This post follows a 90-residue minibinder as it is edited against a protein adenylyltransferase. The two chains are:

Target, protein adenylyltransferase (possibly one domain of it): MHRIIEQNLEEIIRICTHRRVRRLAVFGSVTDDRFDPDRSDLDLLVEFEKMQPSEHADQYFGLAEDLEHLLNRPVDLVEPGGVRNPYFRKSLEDTQVEIYAAA

Binder, starting design: NKELLEKIQEKVEELQRDYRRSGKENSEEIKEQIRELRRDFRELVKESSEELYEEVLDFFREIKNEFKANGKPNKSFAKRRQRIVKKFKQ

Folding the sequences together gives this model.
Amino acid sequence: MHRIIEQNLEEIIRICTHRRVRRLAVFGSVTDDRFDPDRSDLDLLVEFEKMQPSEHADQYFGLAEDLEHLLNRPVDLVEPGGVRNPYFRKSLEDTQVEIYAAA
Amino acid sequence: NKELLEKIQEKVEELQRDYRRSGKENSEEIKEQIRELRRDFRELVKESSEELYEEVLDFFREIKNEFKANGKPNKSFAKRRQRIVKKFKQ
């Protein structure tokens, strides 16, 4: 997993900048040594800049599509504000690794 | 857009049935179904008025969170579906 992120980091940064992402992190099983870089889904925690609701929806779906195309694997985007399950929230906090943050 | 909303509703029901049958929250089948739904929801946003954008996104996120985190039945699906359908008729 970290290798596919490192190999594509410049383009991930360009996509995040264009899509007005404030912060992007990987979490979950992607941090496990048994991760299959060719077949495994990528779980991503994303925070967007403040924007109008209509732009937010477009950027959310567009980001997912852009990253799936770039990385040639399924991605799943989770936003922190939408997480209500306390056990899932703790898992996010315990496993997340930041890969992008806006200046 | 009424046809797309009905297609989405059918896929959500199928996802619920498959999830209950399998008992697996992260199976490749469930992940693939959620990915198809995401593409359908993106099309739904393009076909909807701006006032519906956030509600449509919330609907997709609730579906995804339901089947990824916990898998509990969620009565809010029916309420949100009805609300979205009503707004589409305006």

The binder meets the target through its second and third helices. Helix 2 starts near the target's acidic strand residues, D41 and D43, with K31 reaching D41. It then runs past E68 and P74 to F61, with R38, R39, F41, R42 and V45 along the way. Helix 3 begins by P53 and S54, where E50, Y53 and E54 sit. It crosses the aromatic pair Y60 and F61 through L57 and F60, and ends with K64 and K68 beside D76. The site therefore mixes a greasy, aromatic middle with a strongly acidic edge.

Every structure and every ranking here is a computer prediction, and no experiment stands behind any of them. Each round makes two edits to the parent sequence, meaning the best design so far, and an edited design becomes the new parent only if it ranks higher.

## Round 1: positions 38 and 68

Q: In the parent sequence, R38 on helix 2 lies against F61 and A64, pairs with E68 and hydrogen-bonds to the backbone of V75. K68, late in helix 3, pairs with D43 and D76. What do R to Y at position 38 and K to N at position 68 do?

A: The edited design comes out behind in the prediction, and the parent sequence stays. The model gives no dependable pose for it, so the new contacts are unknown. Both edits remove a positive charge that faced target acids, which probably hurts, but the round cannot say which loss matters more.

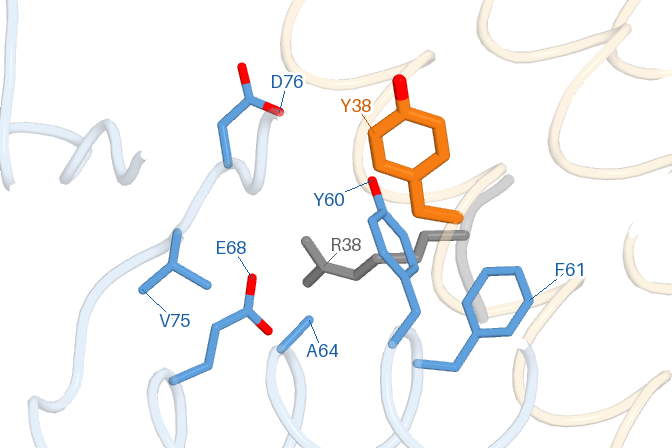
The edit R to Y at position 38, laid onto the earlier design's pose, with the old side chain gray, the new one orange and target residues including F61, A64, E68 and V75 blue. These views use one predicted model apiece and draw its polar contacts as dashes; the description keeps to bonds found in a majority of the models.

## Round 2: positions 50 and 54

Q: At the start of helix 3, E50 rests on S54 of the target, while E54 touches P53 and hydrogen-bonds to H56. How does the design fare with E to L at position 50 and E to P at position 54?

A: Predicted affinity decreases, so the parent sequence is kept. Again there is no pose firm enough to read. Neither leucine nor proline has a polar side-chain group to replace glutamate's, so the lost hydrogen bond to H56 may be part of the cost. The two edits remain tangled together.

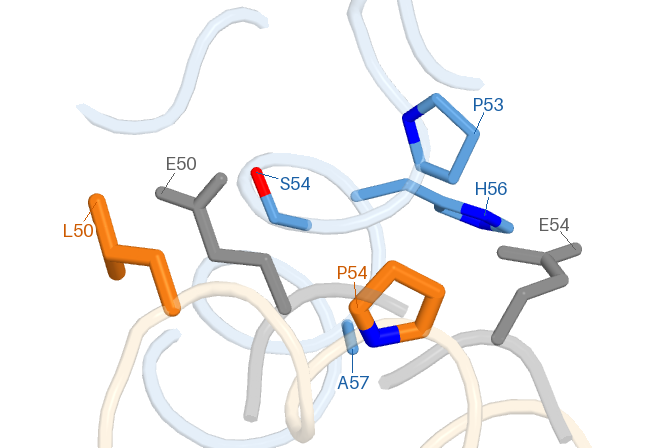
The edits E to L at position 50 and E to P at position 54, laid onto the earlier design's pose, near target residues P53, S54, H56 and A57.

## Round 3: positions 64 and 71

Q: K64 on helix 3 pairs with D76 and hydrogen-bonds to the backbone of L77. G71, in the loop after that helix, has no lasting contact with the target. What follows from K to L at position 64 and G to E at position 71?

A: Computed binding goes up by a large margin, and this design becomes the parent sequence. L64 still lies against D76 but gives up the salt bridge and the hydrogen bond. E71 gains a hydrogen bond to N85, and the unedited K68 now also touches F88. The new polar contact at N85 may help, but the contacts don't show why losing two polar links at position 64 is so well tolerated.

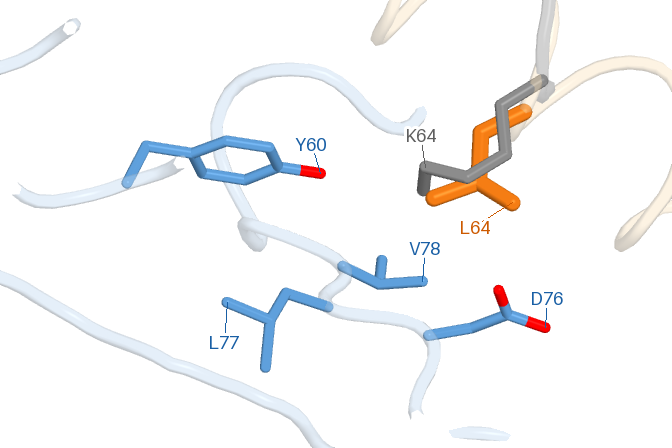
The edit K to L at position 64, near target residues Y60, D76, L77 and V78.

## Round 4: positions 35 and 64

Q: R35 on helix 2 now rests on P74, and L64 sits against D76. What happens with R to K at position 35 and L to N at position 64?

A: The result is far behind in the prediction, and the parent sequence is unchanged. K35 forms a salt bridge with E68 but leaves P74. N64 hydrogen-bonds to the backbone of L77 but leaves D76. Elsewhere R42 gains a salt bridge with D58, while V45 loses F61 and E50 loses S54. The new polar links evidently don't compensate, perhaps because nonpolar contact is lost along both helices.

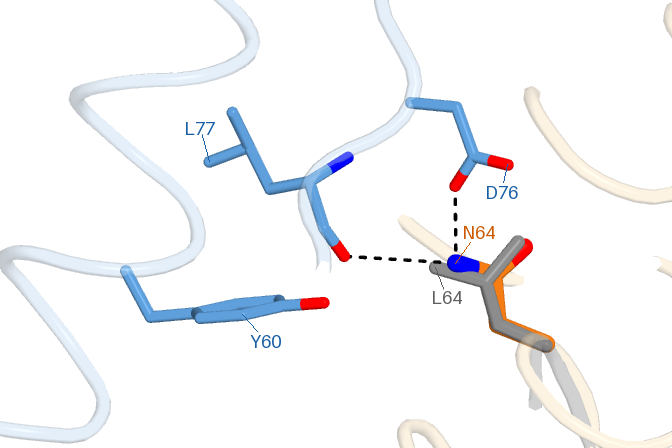
The edit L to N at position 64, near target residues Y60, D76 and L77.

## Round 5: positions 60 and 65

Q: F60 on helix 3 lies against Y60 and F61 of the target. One residue along from its neighbor K64's old place, N65 hydrogen-bonds to the backbone of G82. Does the interface accept F to I at position 60 and N to D at position 65?

A: Predicted affinity decreases sharply, and the parent sequence carries on. No reliable pose comes with the result. The edits swap an aromatic ring for a smaller aliphatic chain and a neutral amide for a negative charge. Either could be responsible, and nothing here separates them.

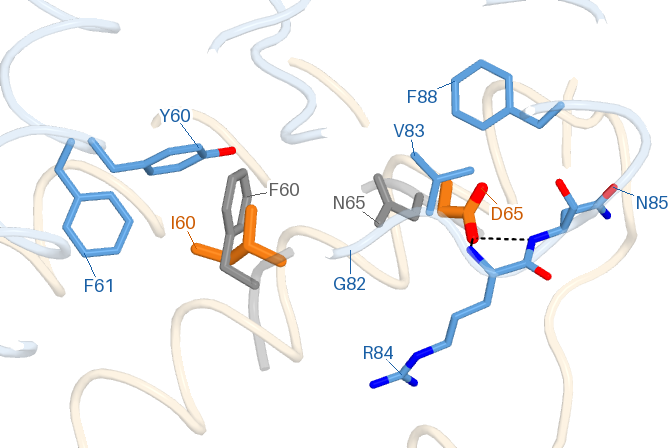
The edits F to I at position 60 and N to D at position 65, near target residues Y60, F61, G82 and F88.

## Round 6: positions 53 and 71

Q: Y53 on helix 3 covers S54, and E71 in the loop hydrogen-bonds to N85. What do Y to W at position 53 and E to K at position 71 change?

A: Very little: computed binding holds level, and the parent sequence is retained. W53 still covers S54, K71 keeps only a faint touch on N85, and V45 loses A57. A large aromatic ring at position 53 probably does much the same job either way. The hydrogen bond at N85 looks dispensable in this pairing, unless the tryptophan offsets its loss.

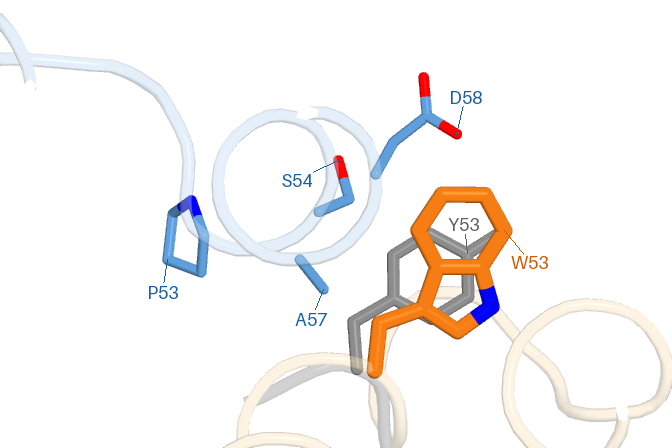
The edit Y to W at position 53, near target residues P53, S54, A57 and D58.

## Round 7: positions 45 and 54

Q: V45, near the end of helix 2, fits against A57 and F61. E54 now makes only slight contact with P53. Is there room for V to F at position 45 and E to I at position 54?

A: This version comes out behind in the prediction, leaving the parent sequence in place. F45 meets S54, A57 and D58 but no longer F61, and I54 sits more firmly on P53. E50 loses its contact with S54. The bulkier phenylalanine may be a poorer fit than valine beside F61, though the isoleucine could share the blame.

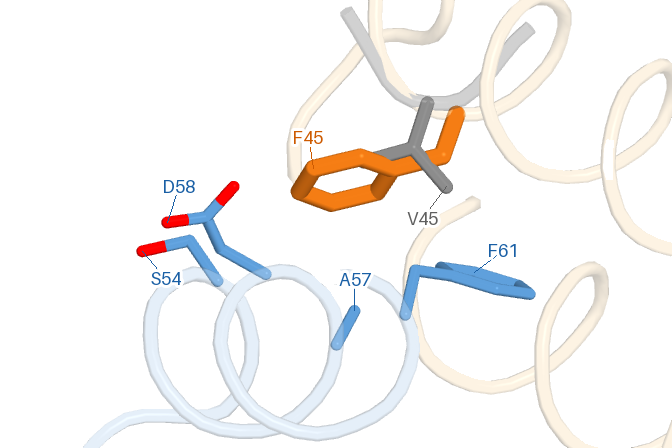
The edit V to F at position 45, near target residues S54, A57, D58 and F61.

## Round 8: positions 35 and 60

Q: R35 rests on P74 in an acidic neighborhood, and F60 lies against Y60 and F61. How do R to E at position 35 and F to Y at position 60 rank?

A: Computed binding goes down, and the parent sequence holds its place. Both new side chains keep the old neighbors: E35 still meets P74, and Y60 of the binder still meets Y60 and F61 of the target. With contacts so similar, the likeliest reason is charge, since E35 puts a negative group near target acids. The added hydroxyl at position 60 can't be ruled out.

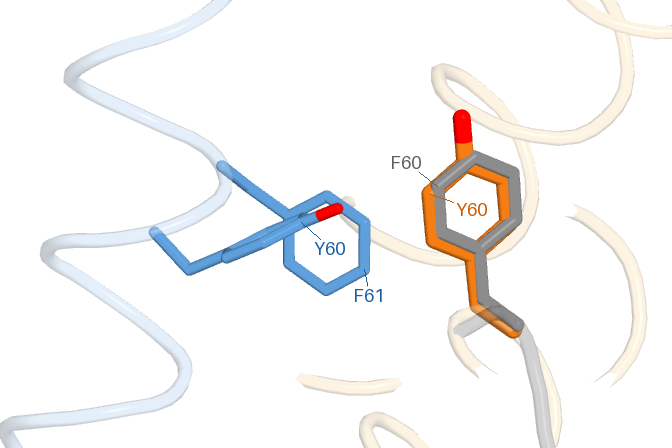
The edit F to Y at position 60 of the binder, near target residues Y60 and F61.

## Round 9: positions 68 and 75

Q: K68 pairs with D41, D43 and D76 and also touches D76 and F88. K75, in the loop beyond, lies near R84, a residue of the same charge. What comes of K to M at position 68 and K to W at position 75?

A: The edited design comes out ahead in the prediction and becomes the parent sequence. M68 gives up all three salt bridges and settles against F27 and F88. The acids aren't abandoned: K31 now pairs with D43 and D76, and R35 pairs with D76. Some contacts made by K31, V45 and R61 disappear. A nonpolar side chain plausibly suits the two phenylalanines better than a charged one. W75 makes no lasting contact, though it does remove a positive charge near R84.

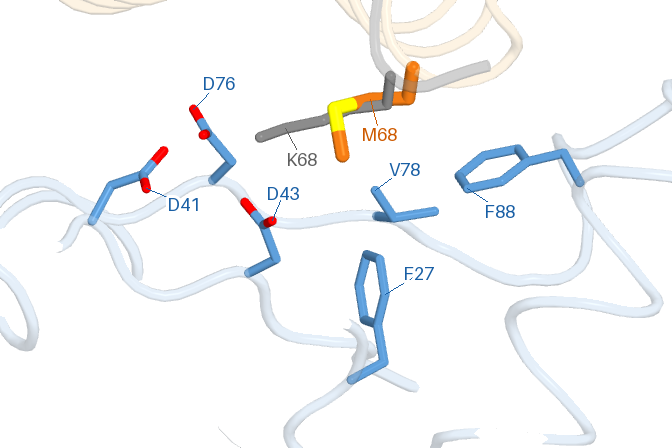
The edit K to M at position 68, near target residues F27, D41, D43, D76 and F88.

## Round 10: positions 41 and 53

Q: F41 on helix 2 lies on F61, and Y53 on helix 3 covers S54 and A57. What is the effect of F to Q at position 41 and Y to I at position 53?

A: Predicted affinity decreases by a wide margin, so the parent sequence remains. The model offers no trustworthy pose. Both edits remove an aromatic ring, and polar glutamine is probably a poor partner for F61. How the loss divides between the two positions is unknown.

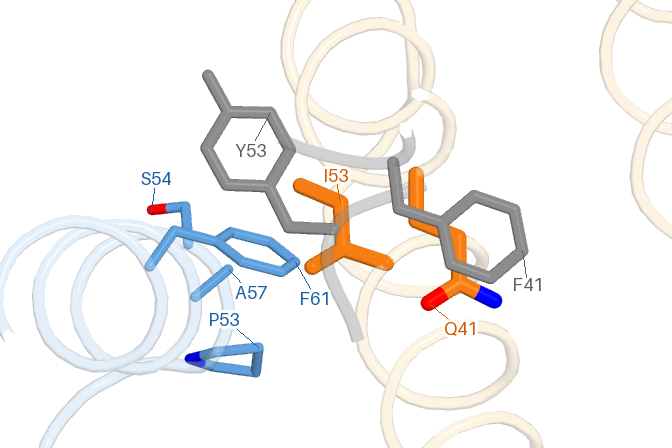
The edits F to Q at position 41 and Y to I at position 53, near target residues P53, S54, A57 and F61.

## Round 11: positions 35 and 68

Q: R35 now pairs with D41 and D76 and rests on P74, while M68 sits against F27 and F88. What do R to K at position 35 and M to G at position 68 bring?

A: The design falls far behind in the prediction, and the parent sequence is kept. There is no settled pose to inspect. Lysine keeps the positive charge, but glycine has no side chain with which to cover F27 and F88, so that loss is a reasonable suspect. The round doesn't prove it.

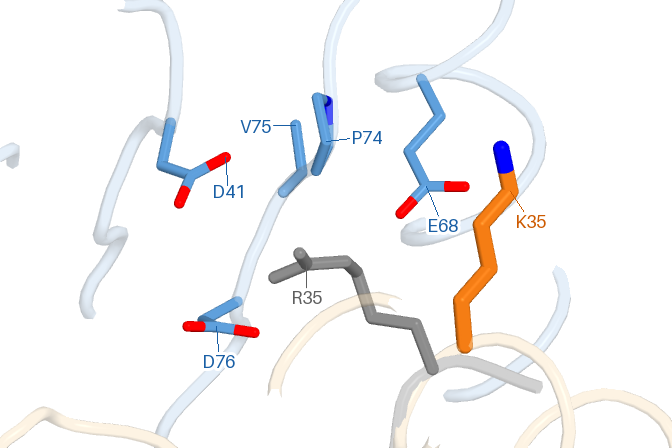
The edit R to K at position 35, near target residues D41, E68, P74 and D76.

## Round 12: positions 38 and 53

Q: R38 lies against F61 and A64, pairs with E65 and E68, and hydrogen-bonds to the backbone of V75. Y53 covers S54 and A57. How does the pair R to L at position 38 and Y to F at position 53 perform?

A: Computed binding goes down heavily, and the parent sequence stands. The pose is too uncertain to read. Leucine can't form salt bridges with E65 and E68, which probably counts against it. Phenylalanine is a much milder change, but the two arrive together.

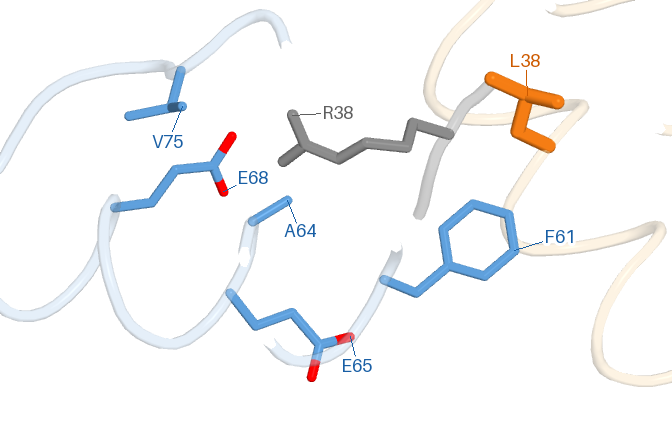
The edit R to L at position 38, near target residues F61, A64, E65, E68 and V75.

## Round 13: positions 42 and 68

Q: R42 on helix 2 lies along F61 and E65, with the similarly charged R19 nearby. M68 covers F27 and F88. What happens with R to F at position 42 and M to E at position 68?

A: The outcome is a plain step behind in the prediction, and the parent sequence isn't replaced. F42 keeps F61 and E65 and adds G62, whereas E68 of the binder keeps F88 but loses F27. R38 also loses its salt bridge with E65, and E71 its hydrogen bond to N85. A negative charge in place of methionine likely suits the phenylalanines less well, but R to F may contribute too.

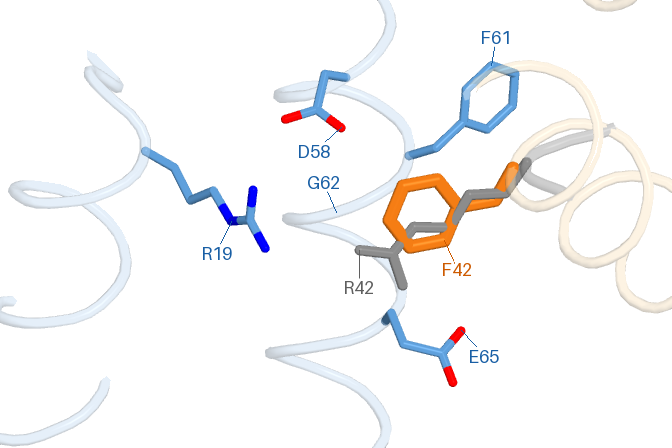
The edit R to F at position 42, near target residues R19, D58, F61, G62 and E65.

## Round 14: positions 38 and 50

Q: R38 holds its links to E65, E68 and the backbone of V75, and E50 rests on S54. Can the design take R to W at position 38 and E to H at position 50?

A: Predicted affinity decreases greatly, and the parent sequence survives. The new contacts can't be read with any confidence. Tryptophan is large and aromatic but uncharged, so it can't replace arginine's pairing with the glutamates. The share owed to histidine is unclear.

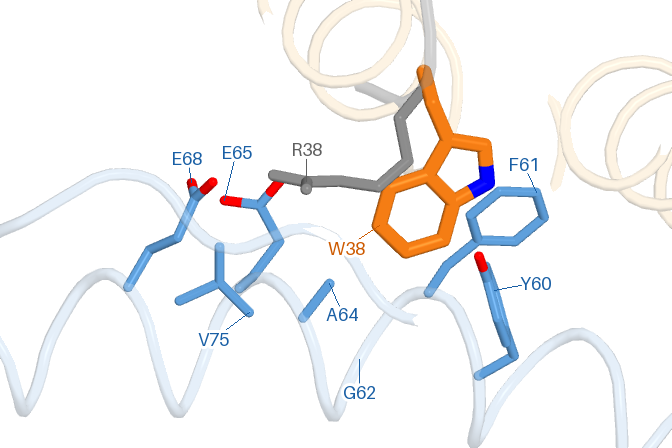
The edit R to W at position 38, laid onto the earlier design's pose, near target residues F61, A64, E65, E68 and V75.

## Round 15: positions 53 and 60

Q: Y53 covers S54 and A57, and F60 lies against Y60 and F61. What do Y to F at position 53 and F to P at position 60 do?

A: The prediction barely moves, and the parent sequence stays. F53 touches P53 and S54 instead of S54 and A57. P60 keeps F61 but loses Y60, while V45 regains A57 and R61 regains Y60. Those regained contacts may balance the losses. Even so, the contacts don't fully explain why a proline within a helix is tolerated.

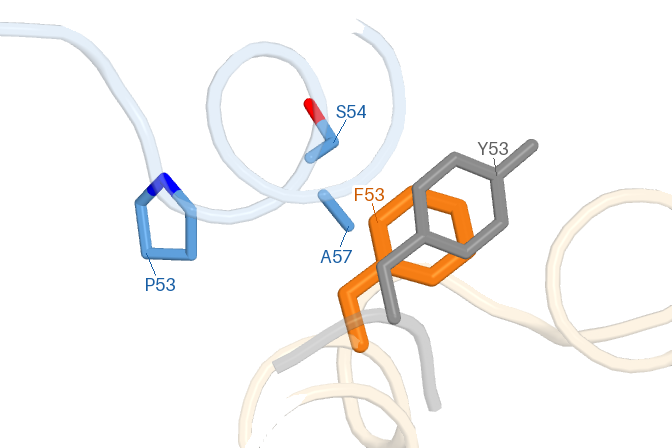
The edit Y to F at position 53, near target residues P53, S54 and A57.

## Round 16: positions 2 and 53

Q: K2 on helix 1 has no lasting contact with the target, and Y53 covers S54 and A57. What follows from K to E at position 2 and Y to K at position 53?

A: Computed binding goes up, and this design becomes the parent sequence. K53 stays on S54, leaves A57, and forms a salt bridge with D58. E50 also gains a hydrogen bond to S54. The new pairing of opposite charges is the likeliest reason, since E2 makes no lasting contact either, though an indirect effect from helix 1 is possible.

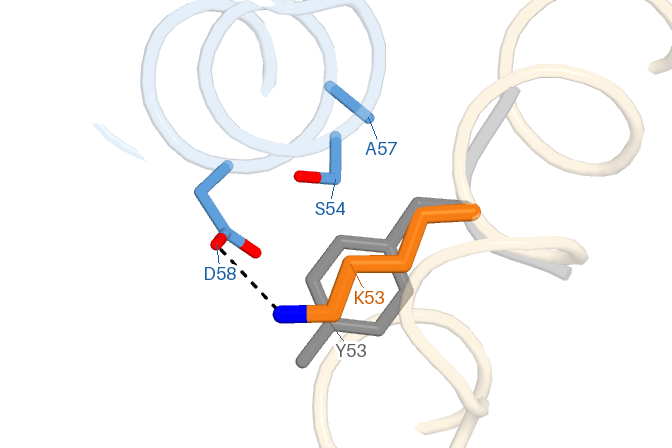
The edit Y to K at position 53, near target residues S54, A57 and D58.

## Round 17: positions 38 and 71

Q: R38 lies against F61 and A64, pairs with E68 and hydrogen-bonds to the backbone of V75. E71 both touches and hydrogen-bonds to N85. How do R to L at position 38 and E to N at position 71 compare?

A: They come out behind in the prediction, so the parent sequence is unchanged. L38 keeps F61 and A64 but loses both polar links, and N71 only grazes N85. R39 also loses its salt bridge with E68. Here the greasy contacts survive while the charged ones vanish, which suggests that arginine's charge matters at position 38. The weaker loop contact may add to the loss.

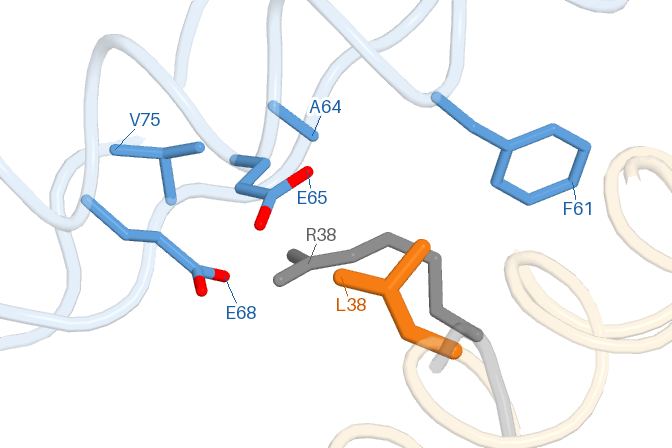
The edit R to L at position 38, near target residues F61, A64, E65, E68 and V75.

## Where the design ends up

The best design overall is the one from round 16, with computed binding far above the starting point. It carries K to E at position 2, Y to K at position 53, K to L at position 64, K to M at position 68, G to E at position 71 and K to W at position 75.

Final design: NEELLEKIQEKVEELQRDYRRSGKENSEEIKEQIRELRRDFRELVKESSEELKEEVLDFFREILNEFMANEKPNWSFAKRRQRIVKKFKQ

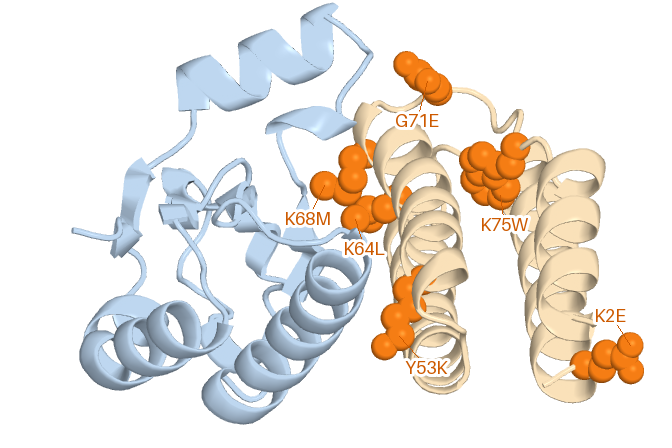
The whole final complex, with the target pale blue, the binder pale orange and the side chains that differ from the start shown as orange spheres.

## What this target wants from a binder

The predictions favor positive charge on helix 2, facing the target's acids. Position 38 makes the strongest case: tyrosine, leucine and tryptophan all rank lower there, always alongside a second edit. Arginine combines contact with F61 and A64, a salt bridge with E68 and a hydrogen bond to the backbone of V75. Arginine also looks best at position 35, where lysine and glutamate both sit in losing pairs. K31 shares the work of meeting D41, D43 and D76.

In the middle, F61 favors nonpolar partners. F41 and V45 are worth keeping, since glutamine at 41 and phenylalanine at 45 each appear in a losing pair. Position 60 is less clear: isoleucine and tyrosine rank lower in their pairs, yet proline holds level in its own.

Toward the end of helix 3, a nonpolar side chain seems to suit position 68, next to F27 and F88. Methionine is in a winning pair, while asparagine, glycine and glutamate are all in losing ones. Leucine at position 64 follows the same pattern, ahead of both lysine and asparagine, though never tested alone. N65 is best left in place, because its only replacement, aspartate, comes with a large drop.

Near S54 and D58, position 53 accepts several side chains. Tryptophan and phenylalanine can each hold level, but lysine, which reaches D58, is in the only pair that gains. E50 is a sensible residue to keep beside S54. In the loop, glutamate at position 71 can reach N85, but lysine there costs nothing visible in its pair, so this contact looks helpful rather than essential.

The main things to avoid are losing the arginine at position 38, adding negative charge near the acidic edge, and placing polar or missing side chains against F27, F61 and F88. Because every round changes two residues, these are leanings in the predictions, and single edits would be needed to separate the effects.